A phenylalanine on a loop of the target, a bacterial 1,4-alpha-glucan branching enzyme, is touched by both chains of the antibody Fv we are examining. Around it, the site offers hydrophobic surface, serine hydroxyls and charges of both signs. What should a binder set against such a mixture?

The target sequence: MTSLSKKTKDHEEIKNWAEQRDGKPAQVANTSAKKETGILRIDFPPYDPEKLEEISWDDFFKKFDAENLVFLYQDETSEGGTSYFNKFIYEEDDE

The starting binder: VH: QVQLVQSGAEVKKPGASVKVSCKAFGYTFTDHGIHWVRQAPGQGLEWVGWIDPKNGKTNYAQKFQGRVTMTRDTSISTAYMELSRLRSDDTAVYYCARFDAAFESLDIWGQGTMVTVSS VL: DIQMTQSPSSVSASVGDRVTIACRASESGDYFLNWYQQRPGKAPQLLIYAADELQSGVPSRFSGSGSGTDFTLTINSLQPEDFATYYCQQSLKLPYTFGGGTKLEIK

The two are predicted to dock like this:
Amino acid sequence: MTSLSKKTKDHEEIKNWAEQRDGKPAQVANTSAKKETGILRIDFPPYDPEKLEEISWDDFFKKFDAENLVFLYQDETSEGGTSYFNKFIYEEDDE
Amino acid sequence: QVQLVQSGAEVKKPGASVKVSCKAFGYTFTDHGIHWVRQAPGQGLEWVGWIDPKNGKTNYAQKFQGRVTMTRDTSISTAYMELSRLRSDDTAVYYCARFDAAFESLDIWGQGTMVTVSS
Amino acid sequence: DIQMTQSPSSVSASVGDRVTIACRASESGDYFLNWYQQRPGKAPQLLIYAADELQSGVPSRFSGSGSGTDFTLTINSLQPEDFATYYCQQSLKLPYTFGGGTKLEIK
Repeated sequence: MTSLSKKTKDHEEIKNWAEQRDGKPAQVANTSAKKETGILRIDFPPYDPEKLEEISWDDFFKKFDAENLVFLYQDETSEGGTSYFNKFIYEEDDE
Repeated sequence: QVQLVQSGAEVKKPGASVKVSCKAFGYTFTDHGIHWVRQAPGQGLEWVGWIDPKNGKTNYAQKFQGRVTMTRDTSISTAYMELSRLRSDDTAVYYCARFDAAFESLDIWGQGTMVTVSS
Repeated sequence: DIQMTQSPSSVSASVGDRVTIACRASESGDYFLNWYQQRPGKAPQLLIYAADELQSGVPSRFSGSGSGTDFTLTINSLQPEDFATYYCQQSLKLPYTFGGGTKLEIK
């Protein structure tokens, strides 16, 4: 089974992929400061609000764009099942 | 905690079969694939195959096709690997490992089962 | 099948040293590359996934880098417990394949 990865900056693509998997926009707990969103994650069930704090998609994408991030994700794992694999890459590192 | 516990060491003669068990604790057994990886003495890691505990689907490395059978019993959260027509170069430690779809990786490993094939 | 070539096959180093281990894939694996640590007589343990993400509980002196075909594992300020064998593994497609291993020994 061959897994295929995709890279995107498209907000709707990211949101749709996450929500199809019951994913929520989140930040790593205790990483935000002075109104600035912290380290971005997608939070999948079972949710743990002590480790990941839910934020709005608006705040998520504001931070995502400001950091010039690219979203690497996968639809199916190497086993052929639903993948939850995702990675945030700085665009300048994606070369 | 999350762990995989394997059956004990086996000593077999060439031509025999061995069945190694791998019992899962601390997580939902059917949510994660179980992979089998072996290591001959002093050698590297070699992938044997995997089983989907939910439906029993398997995939085996080509060199083991026809000699390996992977099964599971969901009622006791246990996976099995059976290797038949054993030969001396099957002597190895056999590991089971849990697949994590979020990491595309083998995140939890059993302690290993030494299988020795000697005449 | 994707062949994984790992180098060096062994390295002798002292506590406090910086060590770099290389892994090359026969075809692009994108970011689908894992590193495992195996201490003598023990099962492998996941160290790094997705080329550069540290598994929970792994000390920050470990880091991974690379994508495509060329990957590295770096250990900064080597500690006594780091003397082990390290394996890279491609996770792009089945069959999973591992590098030949790098044995890290105390000098």

All structures and changes in binding described here come from computation, and none has been checked by experiment. Numbering runs sequentially along each chain, without an antibody numbering scheme, and binder residues are marked heavy or light. Each step makes one or more replacements in the reference, meaning the best design so far, which at first is the starting binder.

## Step 1: Light F32P/L94V

Suppose light F32P/L94V is introduced: what happens to binding? It probably weakens a great deal, and the reference stands. Light F32, in CDR-L1, rests against target S5, Q74 and F85, while light L94, in CDR-L3, grazes target S78. The variant cannot be placed reliably on the target. Proline removes an aromatic ring and may distort the loop, but we cannot separate its effect from the valine's.

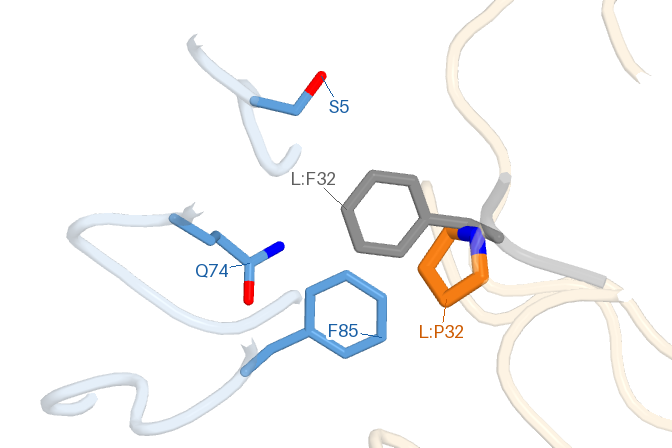
Light F32P, laid onto the earlier design's pose, with the old side chain gray, the new one orange and target S5, Q74 and F85 blue. Only one of the repeated predictions is pictured each time, with dashes for its possible hydrogen bonds; the text counts only contacts that most of the models share.

## Step 2: Heavy E104D

What happens to binding in the heavy E104D variant? It likely stays put, so we keep the glutamate. From CDR-H3, heavy E104 hydrogen-bonds to target Q74 and S78 and lies against Q74, T77 and F85. The shorter aspartate retains only the Q74 bond and the F85 contact. Nearby, heavy A101 gains a backbone bond to target Y84 as heavy A102 loses its contact there. The glutamate's longer reach seems dispensable.

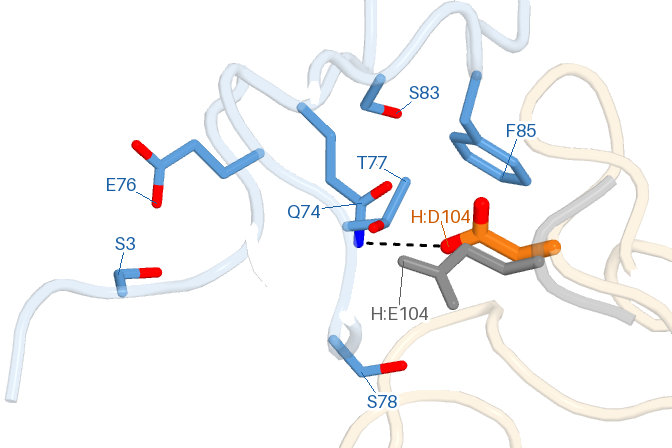
Heavy E104D with target S3, Q74, E76, T77, S78, S83 and F85.

## Step 3: Light D30E

What does light D30E do to affinity? It is predicted to reduce it, and the aspartate stays. Light D30, in CDR-L1, makes a hydrogen bond to target S5 and a salt bridge to K7. The variant yields no dependable model of the complex, so its contacts are unknown. Since the charge is unchanged, we may suspect that length matters here.

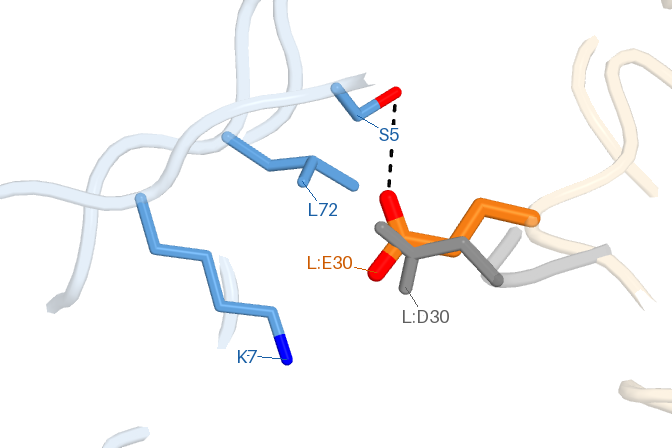
Light D30E with target S5, K7 and L72.

## Step 4: Heavy F99I

Would you class heavy F99I as affinity-enhancing, affinity-reducing or neutral? Neutral, by prediction, which leaves the reference unchanged. The ring of heavy F99, in CDR-H3, lies against target T77 and E79, whereas isoleucine only skims E79. Neighbors in the loop pick up contacts with target F85 and S78, while light D30 loses its bond to target S5 and light A50 releases target F85 and K87. These shifts may cancel.

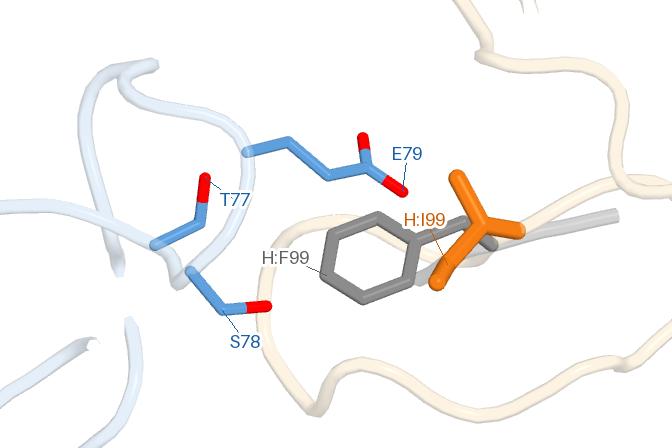
Heavy F99I with target T77, S78 and E79.

## Step 5: Light G29V

Is light G29V positive, negative or null for affinity? Positive, most likely, and the variant becomes the reference. Neither glycine nor valine at this CDR-L1 position keeps a steady contact with the target, though elsewhere heavy A101 gains a backbone hydrogen bond to target Y84. Direct contact offers no explanation. Valine allows fewer backbone conformations, so it may steady the loop carrying light D30, Y31 and F32.

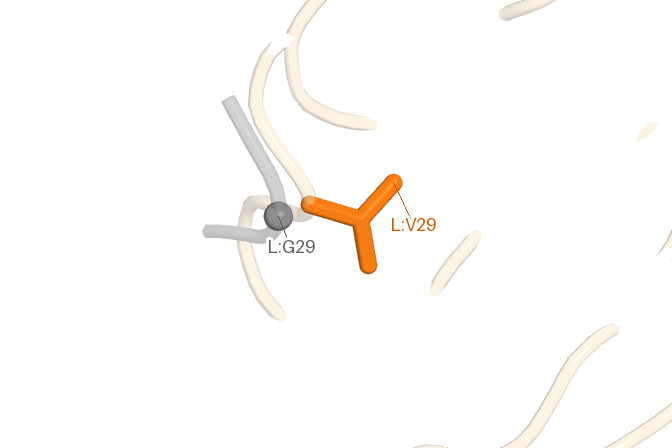
Light G29V, with no target residue near enough to draw.

## Step 6: Heavy A101R

Is the heavy A101R version a better binder than the reference? No, they are predicted to be on par, and alanine remains. Heavy A101, in CDR-H3, bonds backbone to backbone with target Y84 and F85. Arginine preserves those bonds and also leans on Y84, to no evident benefit. This position seems to work mainly through its backbone.

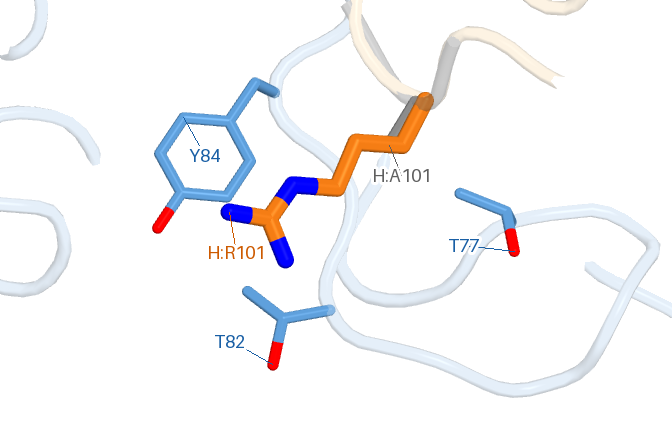
Heavy A101R with target T77, T82 and Y84.

## Step 7: Heavy H35R

Suppose we make heavy H35R: how does binding respond? It probably weakens, so histidine stays. Heavy H35, in CDR-H1, hydrogen-bonds to target E79, and arginine turns that into a salt bridge. However, heavy A101 loses its backbone bonds to target Y84 and F85, and heavy E104 its bond to target Q74. Accommodating the longer side chain may displace CDR-H3, costing more than the charge pair earns.

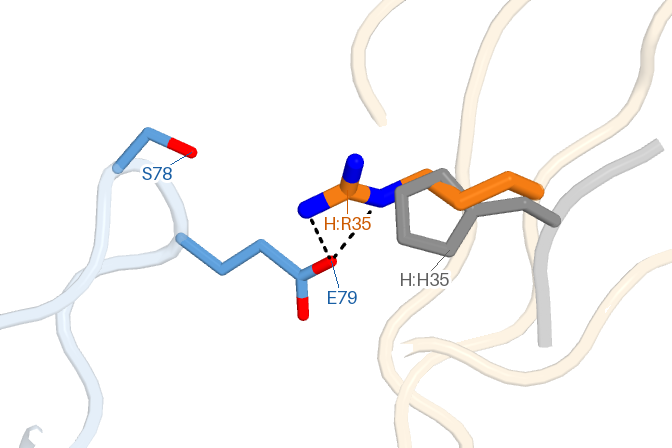
Heavy H35R with target S78 and E79.

## Step 8: Heavy G33P

Where does binding go in the heavy G33P variant? It likely goes down, and we drop the replacement. Heavy G33, in CDR-H1, just brushes target E79, and proline makes no lasting contact. Light E53 gains a salt bridge to target R41, but heavy E104 loses its hold on target Q74 and the S78 backbone. Proline's rigid ring may reshape the loop and shift how the binder sits.

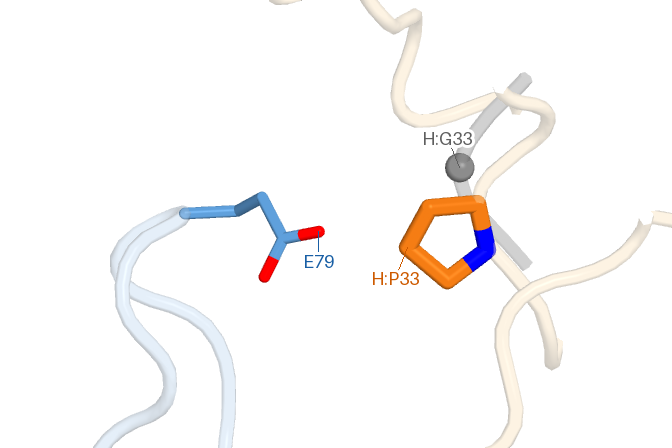
Heavy G33P with target E79.

## Step 9: Heavy F99K/light F32I

What does heavy F99K/light F32I do to affinity? It is expected to leave it about the same, so the reference holds. The lysine gives up target T77 but stays against E79 and forms a salt bridge with it. The isoleucine keeps target Q74 and F85 while losing S5. Backbone bonding to target F85 passes from heavy A101 to heavy A102, and the bond to target Y84 disappears. Both replacements may be tolerated, or one may offset the other.

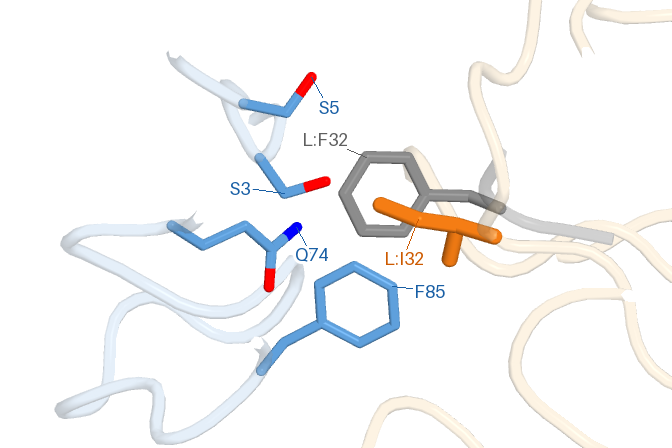
Light F32I with target S3, S5, Q74 and F85.

## Step 10: Heavy E104A

Does heavy E104A count as affinity-enhancing, affinity-reducing or neutral? Affinity-enhancing, as computed, and it joins light G29V in the reference. Alanine gives up the hydrogen bonds to target Q74 and S78 and keeps only the contact with F85, while heavy H35 settles against target E79. A carboxylate must shed water to enter an interface, and its bonds here may not repay that cost. This would also explain why aspartate, still charged, brings no gain.

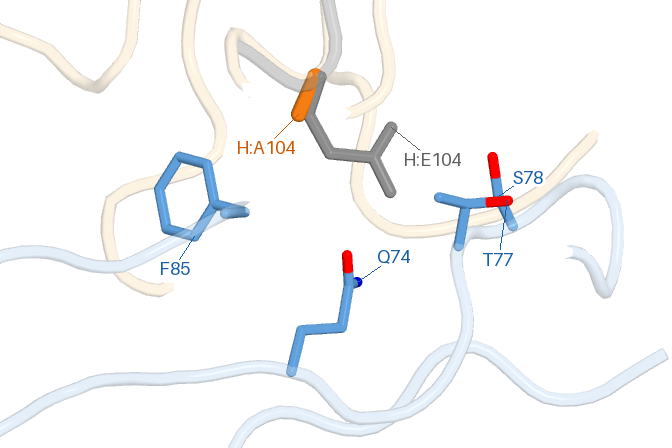
Heavy E104A with target Q74, T77, S78 and F85.

## Step 11: Light S91Q

How would you rate light S91Q for affinity: positive, negative or null? Negative, most likely, so serine is retained. Light S91, in CDR-L3, lightly touches target S78, and glutamine finds no steady partner. Light L94 and Y96 gain contacts around target S78 and E79, but heavy H35 and F99 no longer press against target E79, nor heavy A102 against target Y84. The extra bulk may disturb the heavy chain's fit.

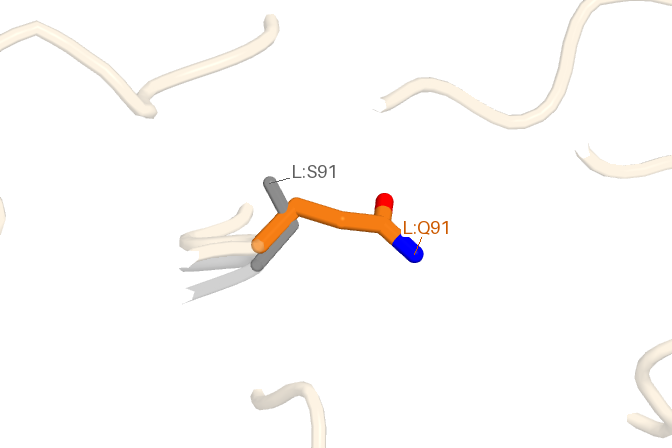
Light S91Q, with no target residue close enough to show.

## Step 12: Heavy F103S/light Y96F

Does heavy F103S/light Y96F bind better than the reference? Yes, it is predicted to, and both replacements carry forward. At heavy 103, in CDR-H3, serine grazes target F85 just as phenylalanine does. At light 96, in CDR-L3, removing the hydroxyl exchanges a hydrogen bond to target S78 for nonpolar contact with it. Heavy H35 also loses its close fit against target E79. The contacts do not clearly explain the gain, and neither replacement can claim it alone.

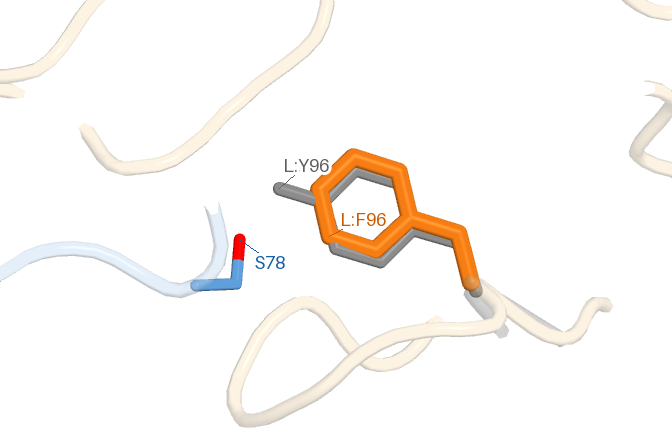
Light Y96F with target S78.

## Step 13: Light F96I

Suppose light F96I comes next: what becomes of binding? Probably little changes, and phenylalanine stays. Its ring sits against target S78, which isoleucine scarcely reaches. Close aromatic contact with that serine therefore seems to contribute little.

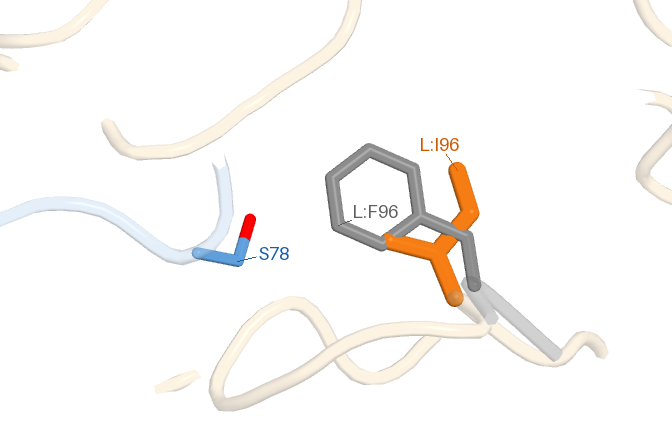
Light F96I with target S78.

## Step 14: Heavy K57S

What happens to binding with heavy K57S? It likely holds level, and we keep the reference. Heavy K57, in CDR-H2, donates a hydrogen bond to the backbone of target E79, whereas the short serine has no stable contact. A flexible lysine may gain little from a bond that water could supply equally well.

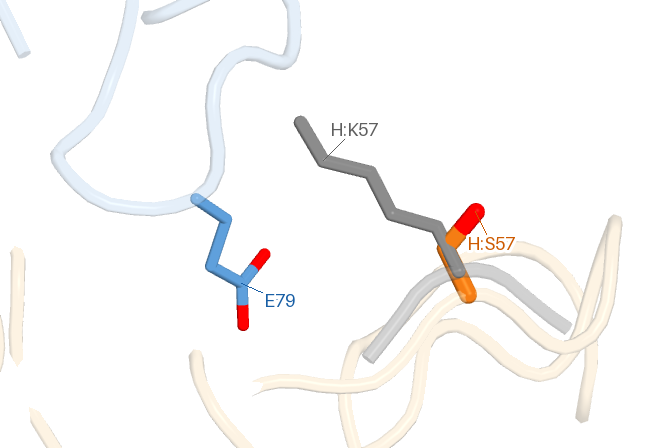
Heavy K57S with target E79.

## Step 15: Heavy S103M

And what does heavy S103M do to affinity? It is predicted to leave it much as it is, so serine remains. Both side chains merely brush target F85, though the variant loses the bond from heavy K57 to the target E79 backbone. Phenylalanine, serine and methionine all make only glancing contact, suggesting that this side chain carries little of the interface.

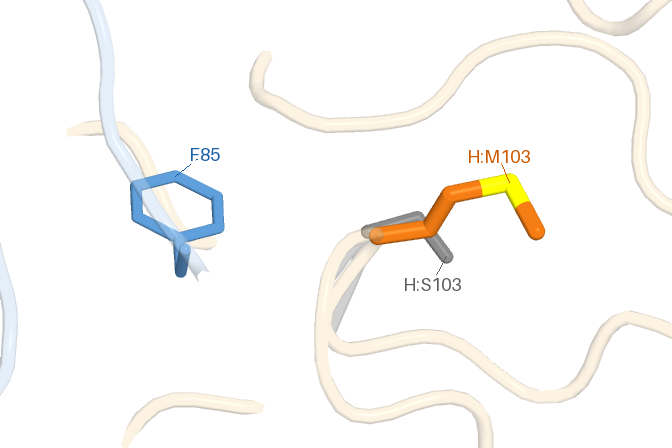
Heavy S103M with target F85.

## Step 16: Light F96L

Is light F96L affinity-enhancing, affinity-reducing or neutral? Neutral in the model, and the reference is unchanged. Leucine, like isoleucine, reduces the ring's contact with target S78 to a light touch. The position appears to accept nonpolar side chains of quite different shapes.

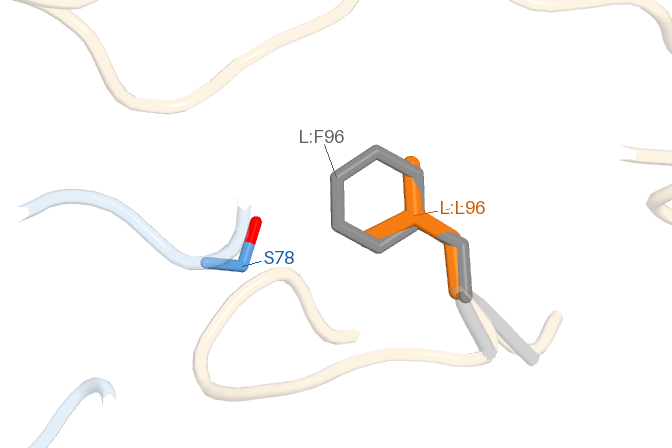
Light F96L with target S78.

## Step 17: Heavy A102F

Would you rate heavy A102F positive, negative or null for affinity? Positive, most likely, and it enters the reference. Heavy A102, in CDR-H3, hardly reaches target Y84 and F85. Phenylalanine lies against target Y84 and extends to F44. The gain plausibly comes from burying aromatic surface that a methyl group is too small to cover.

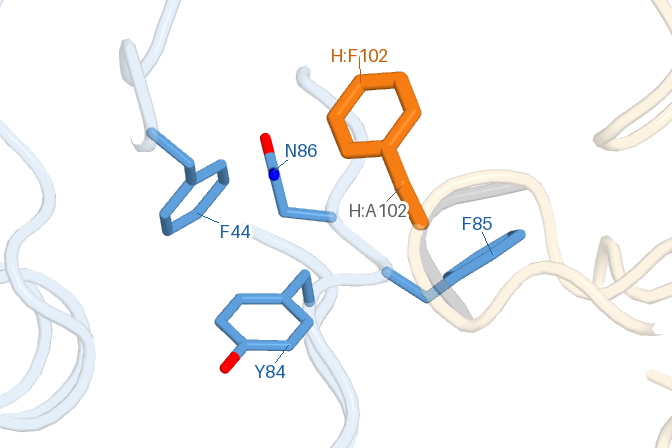
Heavy A102F with target F44, Y84, F85 and N86.

## What does this target want?

The best design overall carries heavy A102F/F103S/E104A and light G29V/Y96F. It is predicted to bind far better than the start, and its interface is modelled with confidence.

Its sequence: VH: QVQLVQSGAEVKKPGASVKVSCKAFGYTFTDHGIHWVRQAPGQGLEWVGWIDPKNGKTNYAQKFQGRVTMTRDTSISTAYMELSRLRSDDTAVYYCARFDAFSASLDIWGQGTMVTVSS VL: DIQMTQSPSSVSASVGDRVTIACRASESVDYFLNWYQQRPGKAPQLLIYAADELQSGVPSRFSGSGSGTDFTLTINSLQPEDFATYYCQQSLKLPFTFGGGTKLEIK

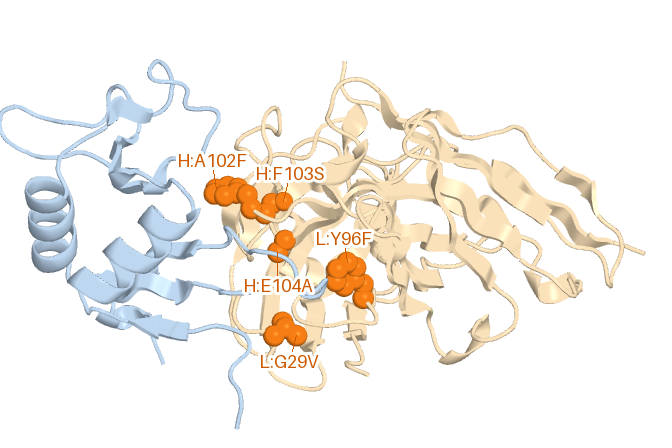
The whole final complex, with the target pale blue, the binder pale orange and the side chains that differ from the start as orange spheres.

The predictions favor a CDR-H3 that meets the target's aromatic residues with backbone bonds and nonpolar surface. Heavy 101 bonds to the backbone of target Y84 and F85, for which alanine suffices. Heavy 102 does better with an aromatic ring against target F44 and Y84, and heavy 104 with a small, uncharged side chain beside target F85.

On the light chain, they favor valine over glycine at 29 and aspartate over glutamate at 30. Light F32 supplies a ring against target Q74 and F85, while light 96 accepts several nonpolar shapes. Light Y31 covers target L72, K87 and I89, and light A50, D52 and E53 also engage target K87, the acids through salt bridges, although no step tests these positions.

Around target E79, the favored design keeps a hydrogen-bonding histidine at heavy 35 and the rings of heavy W50 and F99, though heavy F99 and K57 appear replaceable. The predictions argue against arginine at heavy 35, glutamine at light 91 and proline at heavy 33, and less conclusively against proline at light 32. They also caution against adding a hydrogen bond or salt bridge for its own sake, since its worth seems to depend on how the surrounding loops then fit.